Designing a small helical binder for a DUF2247 family protein

How does a helix grip a surface made largely of loops? This site on a DUF2247 family protein from Saccharibacillus offers tyrosine rings, prolines and a methionine, with charged side chains among them. A binder has to cover the greasy parts while accommodating the polar groups beside them.

The target sequence is: MNTLNIKLPYSYIIDYIDLDWHVLLFAVENGFVAKESVLRYAEGQIETEANPSQLLLDLAWEKDENSVYEYLIKLANLSSPEDEENLKEKFLFLLLNWIFENREKYGDPLEMVEIIYADFDYPEEISGFVRYMPPQYPLHSSKQENVKQLYENWEKFCEKKKKENKKS

The starting design, a 64-residue minibinder, is: NRKEIFQEALTYYYDKGLLSDEQKKLYPKFNQILKNDDDDDDDDDDDEVFDIILSLLLSLAIEQ

In silico complex, binder last:
């Protein structure tokens, strides 16, 4: 689900979504975060909980990547289950918003959208800025205007998702 | 699903008259492959055809 091999910084993720153990497990399994993000989250949980579990304390001291993953599985299994489609929607947004905000650093941001479209099983909600999909609007006569429209649709998607996440 | 998505896109370009004469000759074969629902998801030969179809779709999109 991460053909582009993009690692999202912890500070970026927490700006846009609320973390829990299921979100972190999904991110690690799909390669969206480095293990250091799991440790940062565990440290924050220890600071806010009155009686941190021994499992949480053991994770915070762990240096071996396989052990970090095993603790993460156990912590997620003790947490309220979360729907996989909701987790996919969160990371679809995070990836697309990350690439959009950093688009000047990439050679072909629209190609990256095409790769994400396939990786996330062709979500209909982003088809309006997938370059090869039929436009839902009359095309402009200029190729430059048509490319601009794709980026505008992409921006609108990101802004819509930011509003949805902040209202909860 | 990939088959439905590529069929939707390829049919759009066909209906708009955006395919070359050579590409129009290939359309019936590609459309037939994309319409088959069940049998060939684990066939490596189909992956090559899908790569060809995607390359065609991308070249057509660039021309717009």
């Amino acid at each position: 689900m991460n053909t582009l091999n993009i690692k999202l910084p912890y500070s970026y993720i927490i700006d846009y979504i609320d973390l829990d153990w299921h979100v972190l497990l999904f991110a690690v399994e799909n390669g969206f975060v480095a293990k250091e993000s799991v440790l940062r989250y565990a440290e924050g949980q220890i600071e806010t909980e009155a009686n941190p579990s021994q499992l949480l304390l053991d994770l915070a001291w762990e240096k071996d990547e396989n052990s970090v993953y095993e603790y993460l599985i156990k912590l997620a299994n003790l947490s309220s289950p979360e729907d996989e489609e909701n987790l996919k929607e969160k990371f679809l947004f995070l990836l697309l918003n990350w690439i959009f905000e950093n688009r000047e650093k990439y050679g072909d941001p629209l190609e990256m959208v095409e790769i994400i479209y396939a990786d996330f099983d062709y979500p209909e909600e982003i088809s309006g800025f997938v370059r090869y999909m039929p436009p839902q609007y009359p095309l402009h006569s200029s190729k430059q205007e048509n490319v601009k429209q794709l980026y505008e649709n992409w921006e609108k998607f990101c802004e819509k998702k930011k509003k949805e996440n902040k209202k909860s | 699903n990939r088959k439905e998505i590529f069929q939707e896109a390829l049919t759009y370009y066909y209906d708009k008259g955006l395919l070359s004469d050579e590409q129009k000759k290939l359309y019936p074969k590609f459309n037939q492959i994309l319409k088959n629902d069940d049998d060939d998801d684990d066939d490596d030969d189909d992956d090559e055809v899908f790569d060809i179809i995607l390359s065609l779709l991308l070249s057509l999109a660039i021309e717009q």

Every structure and binding outcome here is computed, and none comes from experiment.

At the start, the binder's first helix lays Arg2, Ile5, Phe6, Glu8 and Tyr12 across the target's Tyr117, Tyr122 and the loop from Tyr132 to Pro135. Its third helix gathers Leu54, Leu57, Leu58 and Ala61 around the target's Tyr132. Near the binder's end, Glu63 forms a salt bridge with the target's Lys143, and Gln64 meets the target's Leu139 and Asn146. Each candidate makes one or two replacements in the template, meaning the best design so far, and is compared with it.

Which way does predicted affinity move with L58F? Sharply downward. The binder's Leu58 rests against the target's Tyr132. Phenylalanine keeps that contact and adds the target's Glu114, but the binder's Phe6 shifts from Tyr132 to Tyr122, and its Gln64 loses both partners. The larger ring may disturb how the binder sits.

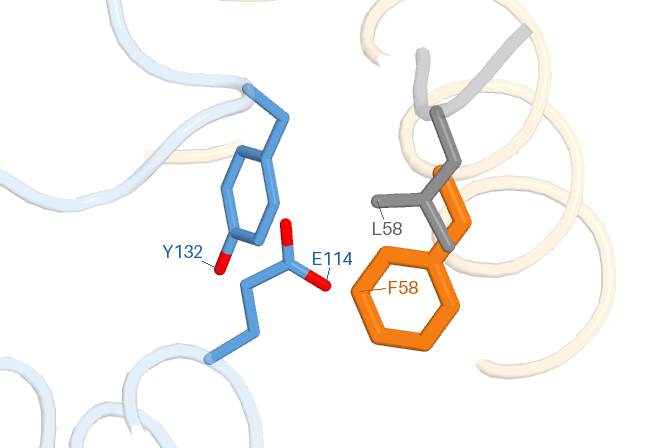
L58F near the target's Glu114 and Tyr132, with the old side chain gray, the new one orange and target residues blue. The close-ups each come from a single predicted structure, whose polar contacts are dashed; the description keeps to bonds found in a majority of the models.

Is N1Y+Y13F tolerated without loss of affinity? No, the predicted loss is large. In the template, the binder's Asn1 only grazes the target's Asp121 and Tyr122, and its Tyr13 only grazes Arg131 and Tyr132. The candidate cannot be placed reliably on the target, and those faint contacts do not say which replacement is responsible.

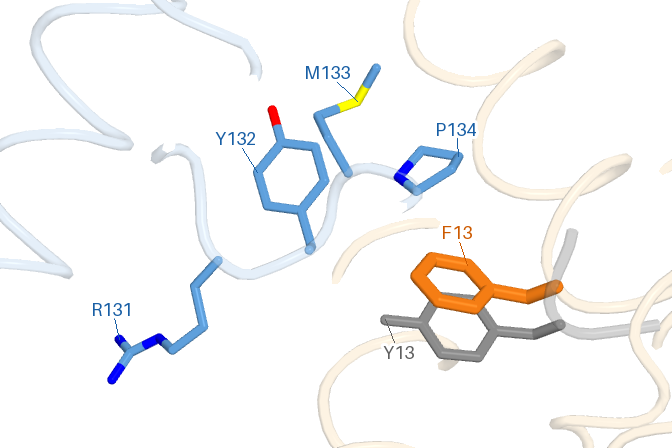
Y13F, overlaid on the earlier design's pose, with the target's Arg131, Tyr132, Met133 and Pro134.

Does Y12W+I62K bind more tightly than the template? Yes, more tightly in the model. The binder's Tyr12 lies on the target's Pro134 and Pro135, and tryptophan covers both while also reaching Leu139. Binder position 62 just brushes the target's Lys143 before and after. A broader ring on nonpolar loop residues is a plausible explanation, though the replacements are not separated. Both enter the template.

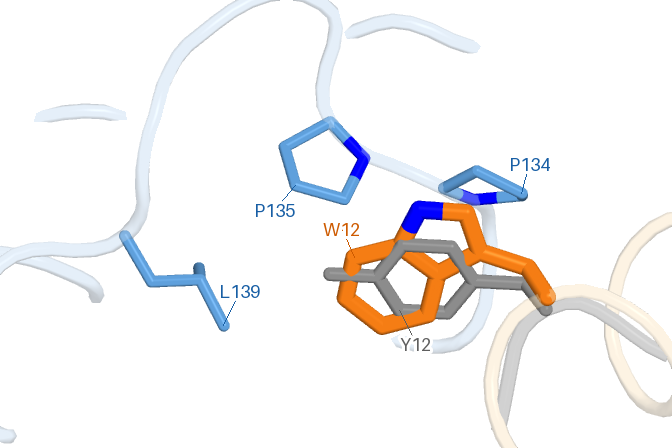
Y12W with the target's Pro134, Pro135 and Leu139.

Might N1S make this a weaker binder? No, the prediction is about equivalent. In the new template, the binder's Asn1 hydrogen-bonds to the backbone of the target's Asp121 and leans on Tyr122. Serine retains only a faint touch on Tyr122, so these contacts at the chain's tip seem dispensable. The template keeps Asn1.

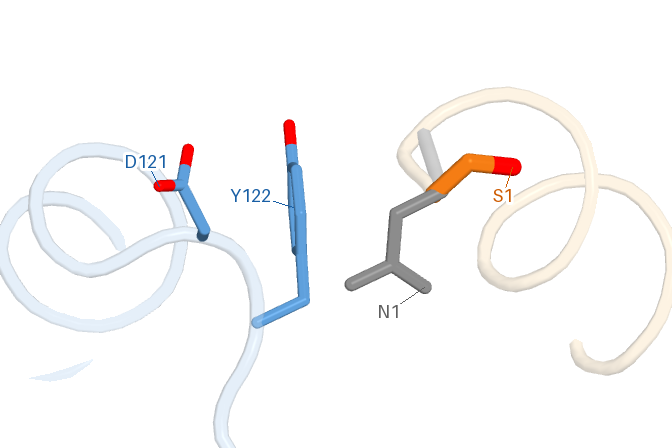
N1S with the target's Asp121 and Tyr122.

How does I5T+Q64L alter the interaction? It leaves the predicted strength essentially unaltered. Threonine at binder position 5 meets the target's Tyr117, Tyr122 and Met133 as isoleucine does, perhaps because both are branched near the backbone. Leucine at 64 preserves the contact with the target's Leu139 and the backbone hydrogen bond to Asn146. Elsewhere, the binder's Phe6 gains the target's Tyr122 and its Asn1 loses the bond to Asp121. Neither replacement is kept.

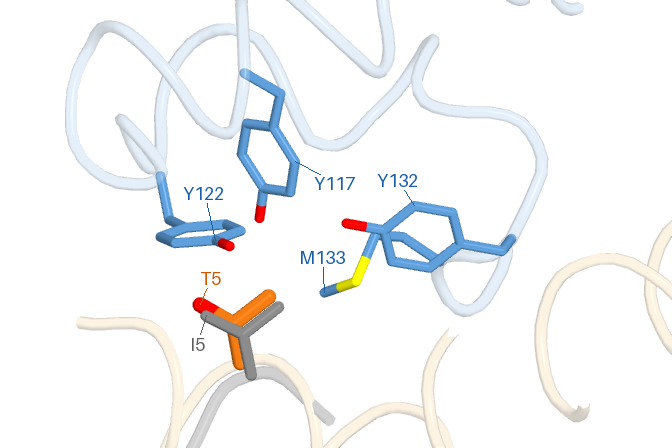
I5T with the target's Tyr117, Tyr122, Tyr132 and Met133.

What effect does Y13V have on affinity? Computed affinity decreases steeply. The binder's Tyr13, on the first helix, has only glancing contact with the target's Arg131 and Tyr132, yet with valine no dependable pose emerges. The contacts do not explain this. Valine's poorer fit to helices, or the missing ring, may unsettle the binder itself.

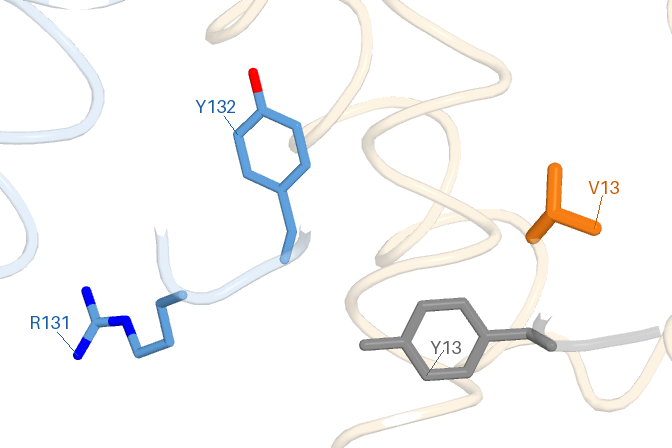
Y13V, overlaid on the earlier design's pose, with the target's Arg131 and Tyr132.

In which direction does E8K+L34V move the expected affinity? Downward. The binder's Glu8 now merely skims the target's Met133 and Pro134, and lysine does likewise while approaching Glu124. Position 34, in the binder's second helix, has no lasting target contact with either residue. The interface gives no clear reason for the loss, and the template stands.

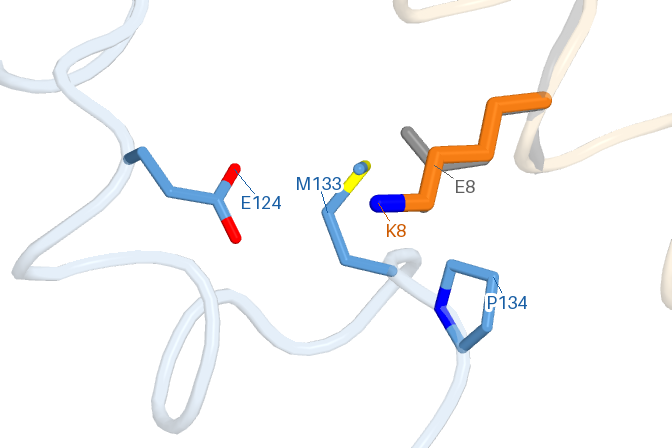
E8K with the target's Glu124, Met133 and Pro134.

Is Q64R tolerated? Yes, with predicted affinity about unchanged. Arginine at the binder's last position keeps glutamine's contacts with the target's Leu139 and Asn146, and adds hydrogen bonds to the backbone of Arg131 and Met133. Such bonds may barely repay the cost of shedding water and pinning down a flexible end. Gln64 stays.

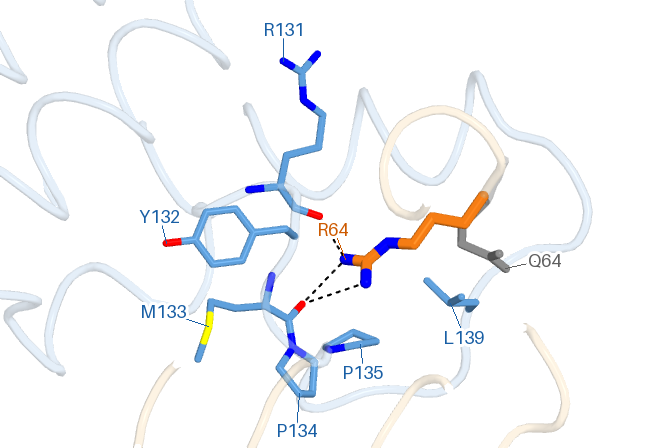
Q64R with the target's loop from Arg131 to Pro135 and its Leu139.

Does R2K+W12Y hold the target more tightly than the template does? No, it is predicted to hold less tightly. Lysine at binder position 2 lies against the target's Tyr122 as arginine does. Tyrosine at 12 keeps the target's two prolines but gives up Leu139. This fits the idea that tryptophan's reach matters, although R2K could share the cost.

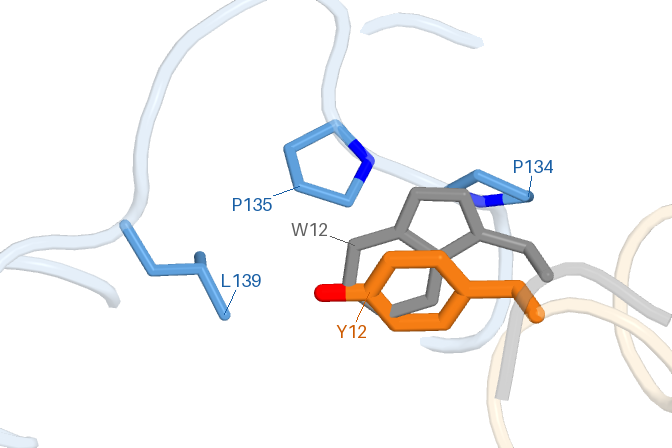
W12Y with the target's Pro134, Pro135 and Leu139.

Would L54Q make a weaker binder? Yes, weaker by prediction. The binder's Leu54 presses on the target's Tyr132, whereas glutamine finds no stable partner. The binder's Lys62 also settles against the target's Arg131, another positive charge. Losing nonpolar cover for the tyrosine ring is the likely cause.

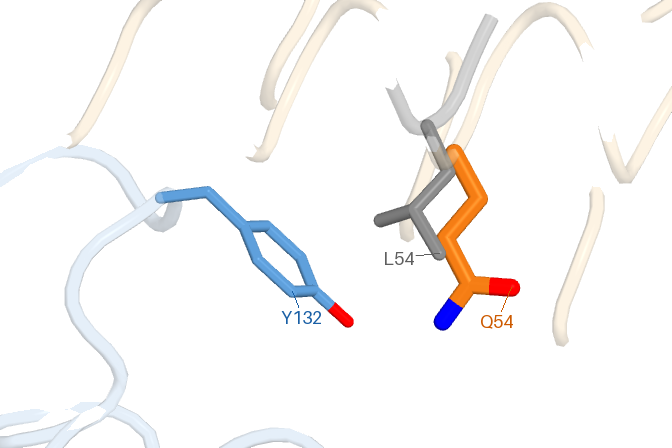
L54Q with the target's Tyr132.

What does F6S+A9P do to the interaction? The modelled interaction is greatly diminished. In the template, the binder's Phe6 sits on the target's Tyr132, and its Ala9 lightly touches Tyr132, Met133 and Pro134. The candidate has no trustworthy pose. Serine removes a ring and proline interrupts a helix's backbone hydrogen bonding, so either could be responsible.

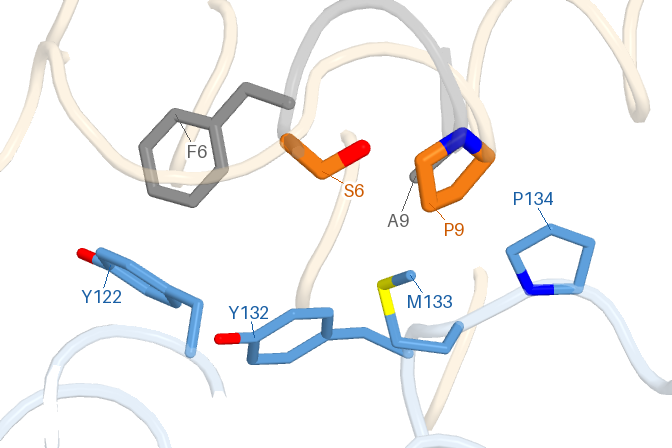
F6S+A9P with the target's Tyr122, Tyr132, Met133 and Pro134.

How is affinity affected by A61W? It decreases in the prediction. The binder's Ala61 nestles against the target's Arg131 and Tyr132. Tryptophan hydrogen-bonds to the Arg131 backbone and reaches Lys143, Val147 and Leu150, but leaves Tyr132. The binder's Lys62 gains a backbone bond to the target's Lys143, while its Gln64 loses the one to Asn146. Despite the added contacts, the bulk probably displaces this end of the helix.

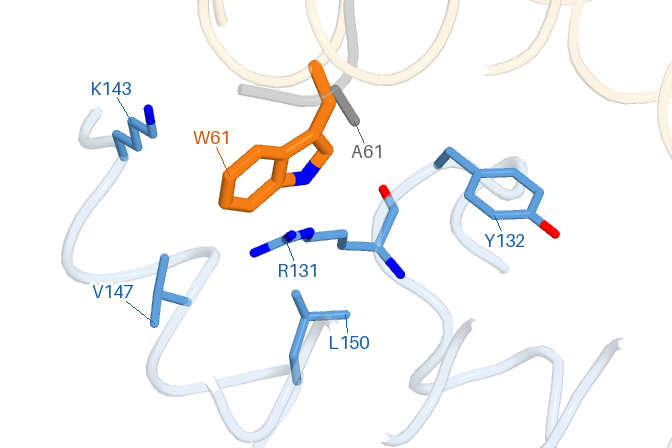
A61W with the target's Arg131, Tyr132, Lys143, Val147 and Leu150.

Where does predicted affinity go with F6Y+L57S? Far downward. The binder's Phe6 and Leu57 both contact the target's Tyr132 in the template, and the candidate cannot be positioned with confidence. Both replacements bring a hydroxyl to this nonpolar cluster, and serine also removes bulk, but this candidate cannot apportion the loss.

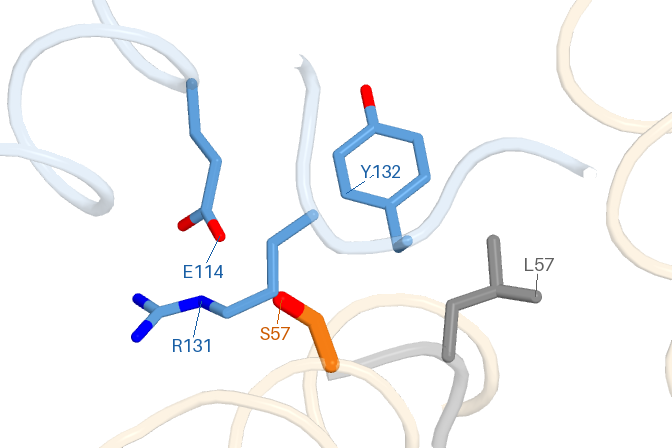
L57S, overlaid on the earlier design's pose, with the target's Glu114, Arg131 and Tyr132.

Can L57K+E63Q be made without losing affinity? No, much of the computed affinity is lost, and the pose becomes uncertain. The binder's Glu63 by now hardly meets the target's Lys143, while its Leu57 lies firmly on Tyr132. A charge in place of that leucine is the likelier problem, though it is not tested alone.

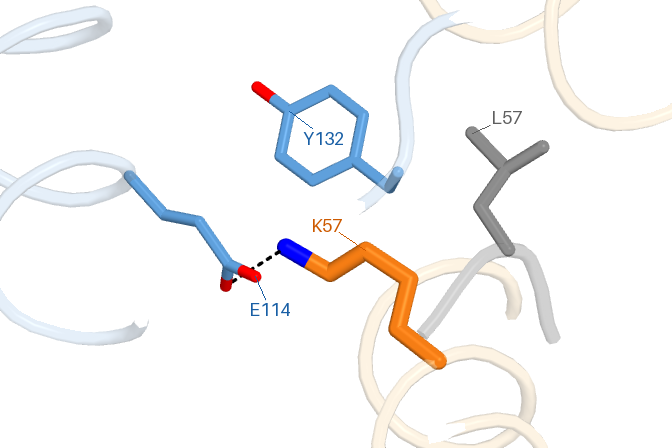
L57K with the target's Glu114 and Tyr132.

Does A61G bind more tightly than the template? Yes, it is predicted to. Without alanine's methyl group, binder position 61 scarcely touches the target's Arg131 and Tyr132. However, the binder's Tyr13 gains a hydrogen bond to the Tyr132 backbone, its Lys62 lies against Arg131 despite their like charges, and its Phe6 leaves Tyr132. Given the loss with tryptophan here, extra room may let the helices seat better. Gly61 joins the template.

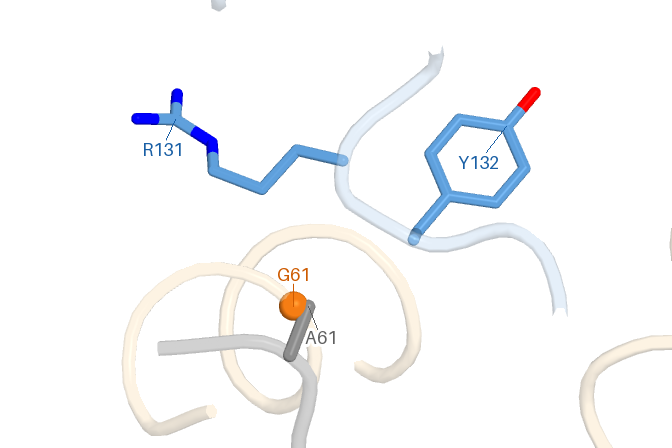
A61G with the target's Arg131 and Tyr132.

Might F6Y weaken the binder? No, it is expected to be about equivalent. The binder's Phe6 now rests on the target's Tyr122, and tyrosine only brushes Tyr122 and Tyr132. That tolerance points toward L57S as the problem in F6Y+L57S, although the template has changed since. Phe6 stays.

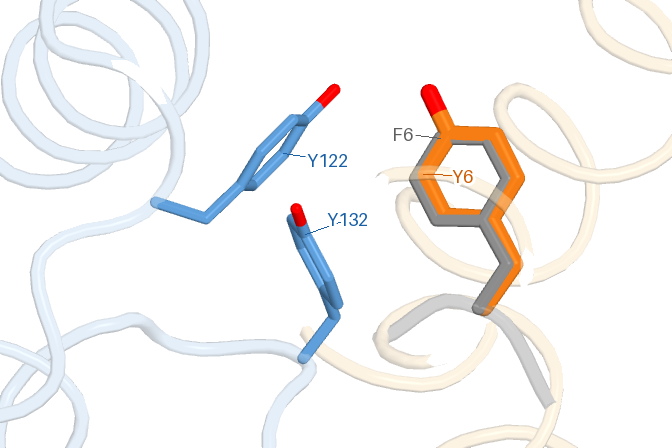
F6Y with the target's Tyr122 and Tyr132.

The best design overall carries Y12W+A61G+I62K. It has a confidently modelled interface and is predicted to bind better than the starting design.

Its sequence is: NRKEIFQEALTWYYDKGLLSDEQKKLYPKFNQILKNDDDDDDDDDDDEVFDIILSLLLSLGKEQ

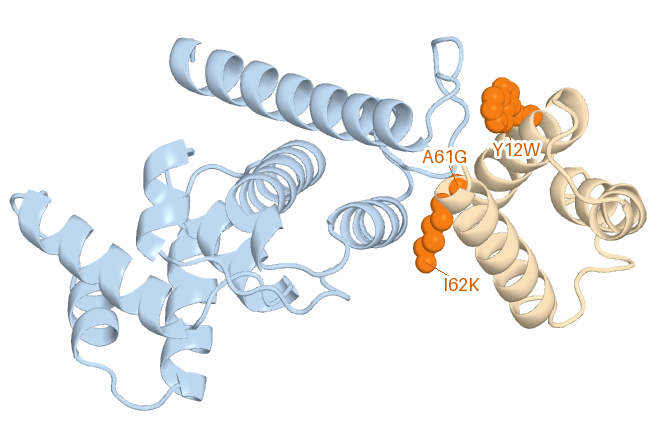
The whole final complex, with the target pale blue, the binder pale orange and side chains that differ from the start as orange spheres.

What, then, does this target want? The predictions favor nonpolar cover for its Tyr132, supplied by leucines at binder positions 54, 57 and 58, with glycine at 61 leaving room beside Arg131. On the first helix they favor Tyr13, which bonds to the target's Tyr132 backbone, and apparently tryptophan at 12, spanning the target's Pro134, Pro135 and Leu139. The binder's Arg2, Ile5 and Phe6 cover the patch around the target's Tyr122, with some latitude at 5 and 6, and the terminal positions 1 and 64 accept the most variety without gain.

The predictions argue against large rings at binder positions 58 and 61, valine at 13 and glutamine at 54. On the less certain evidence of paired replacements, they also disfavor polar or charged residues at 57 and proline within the first helix.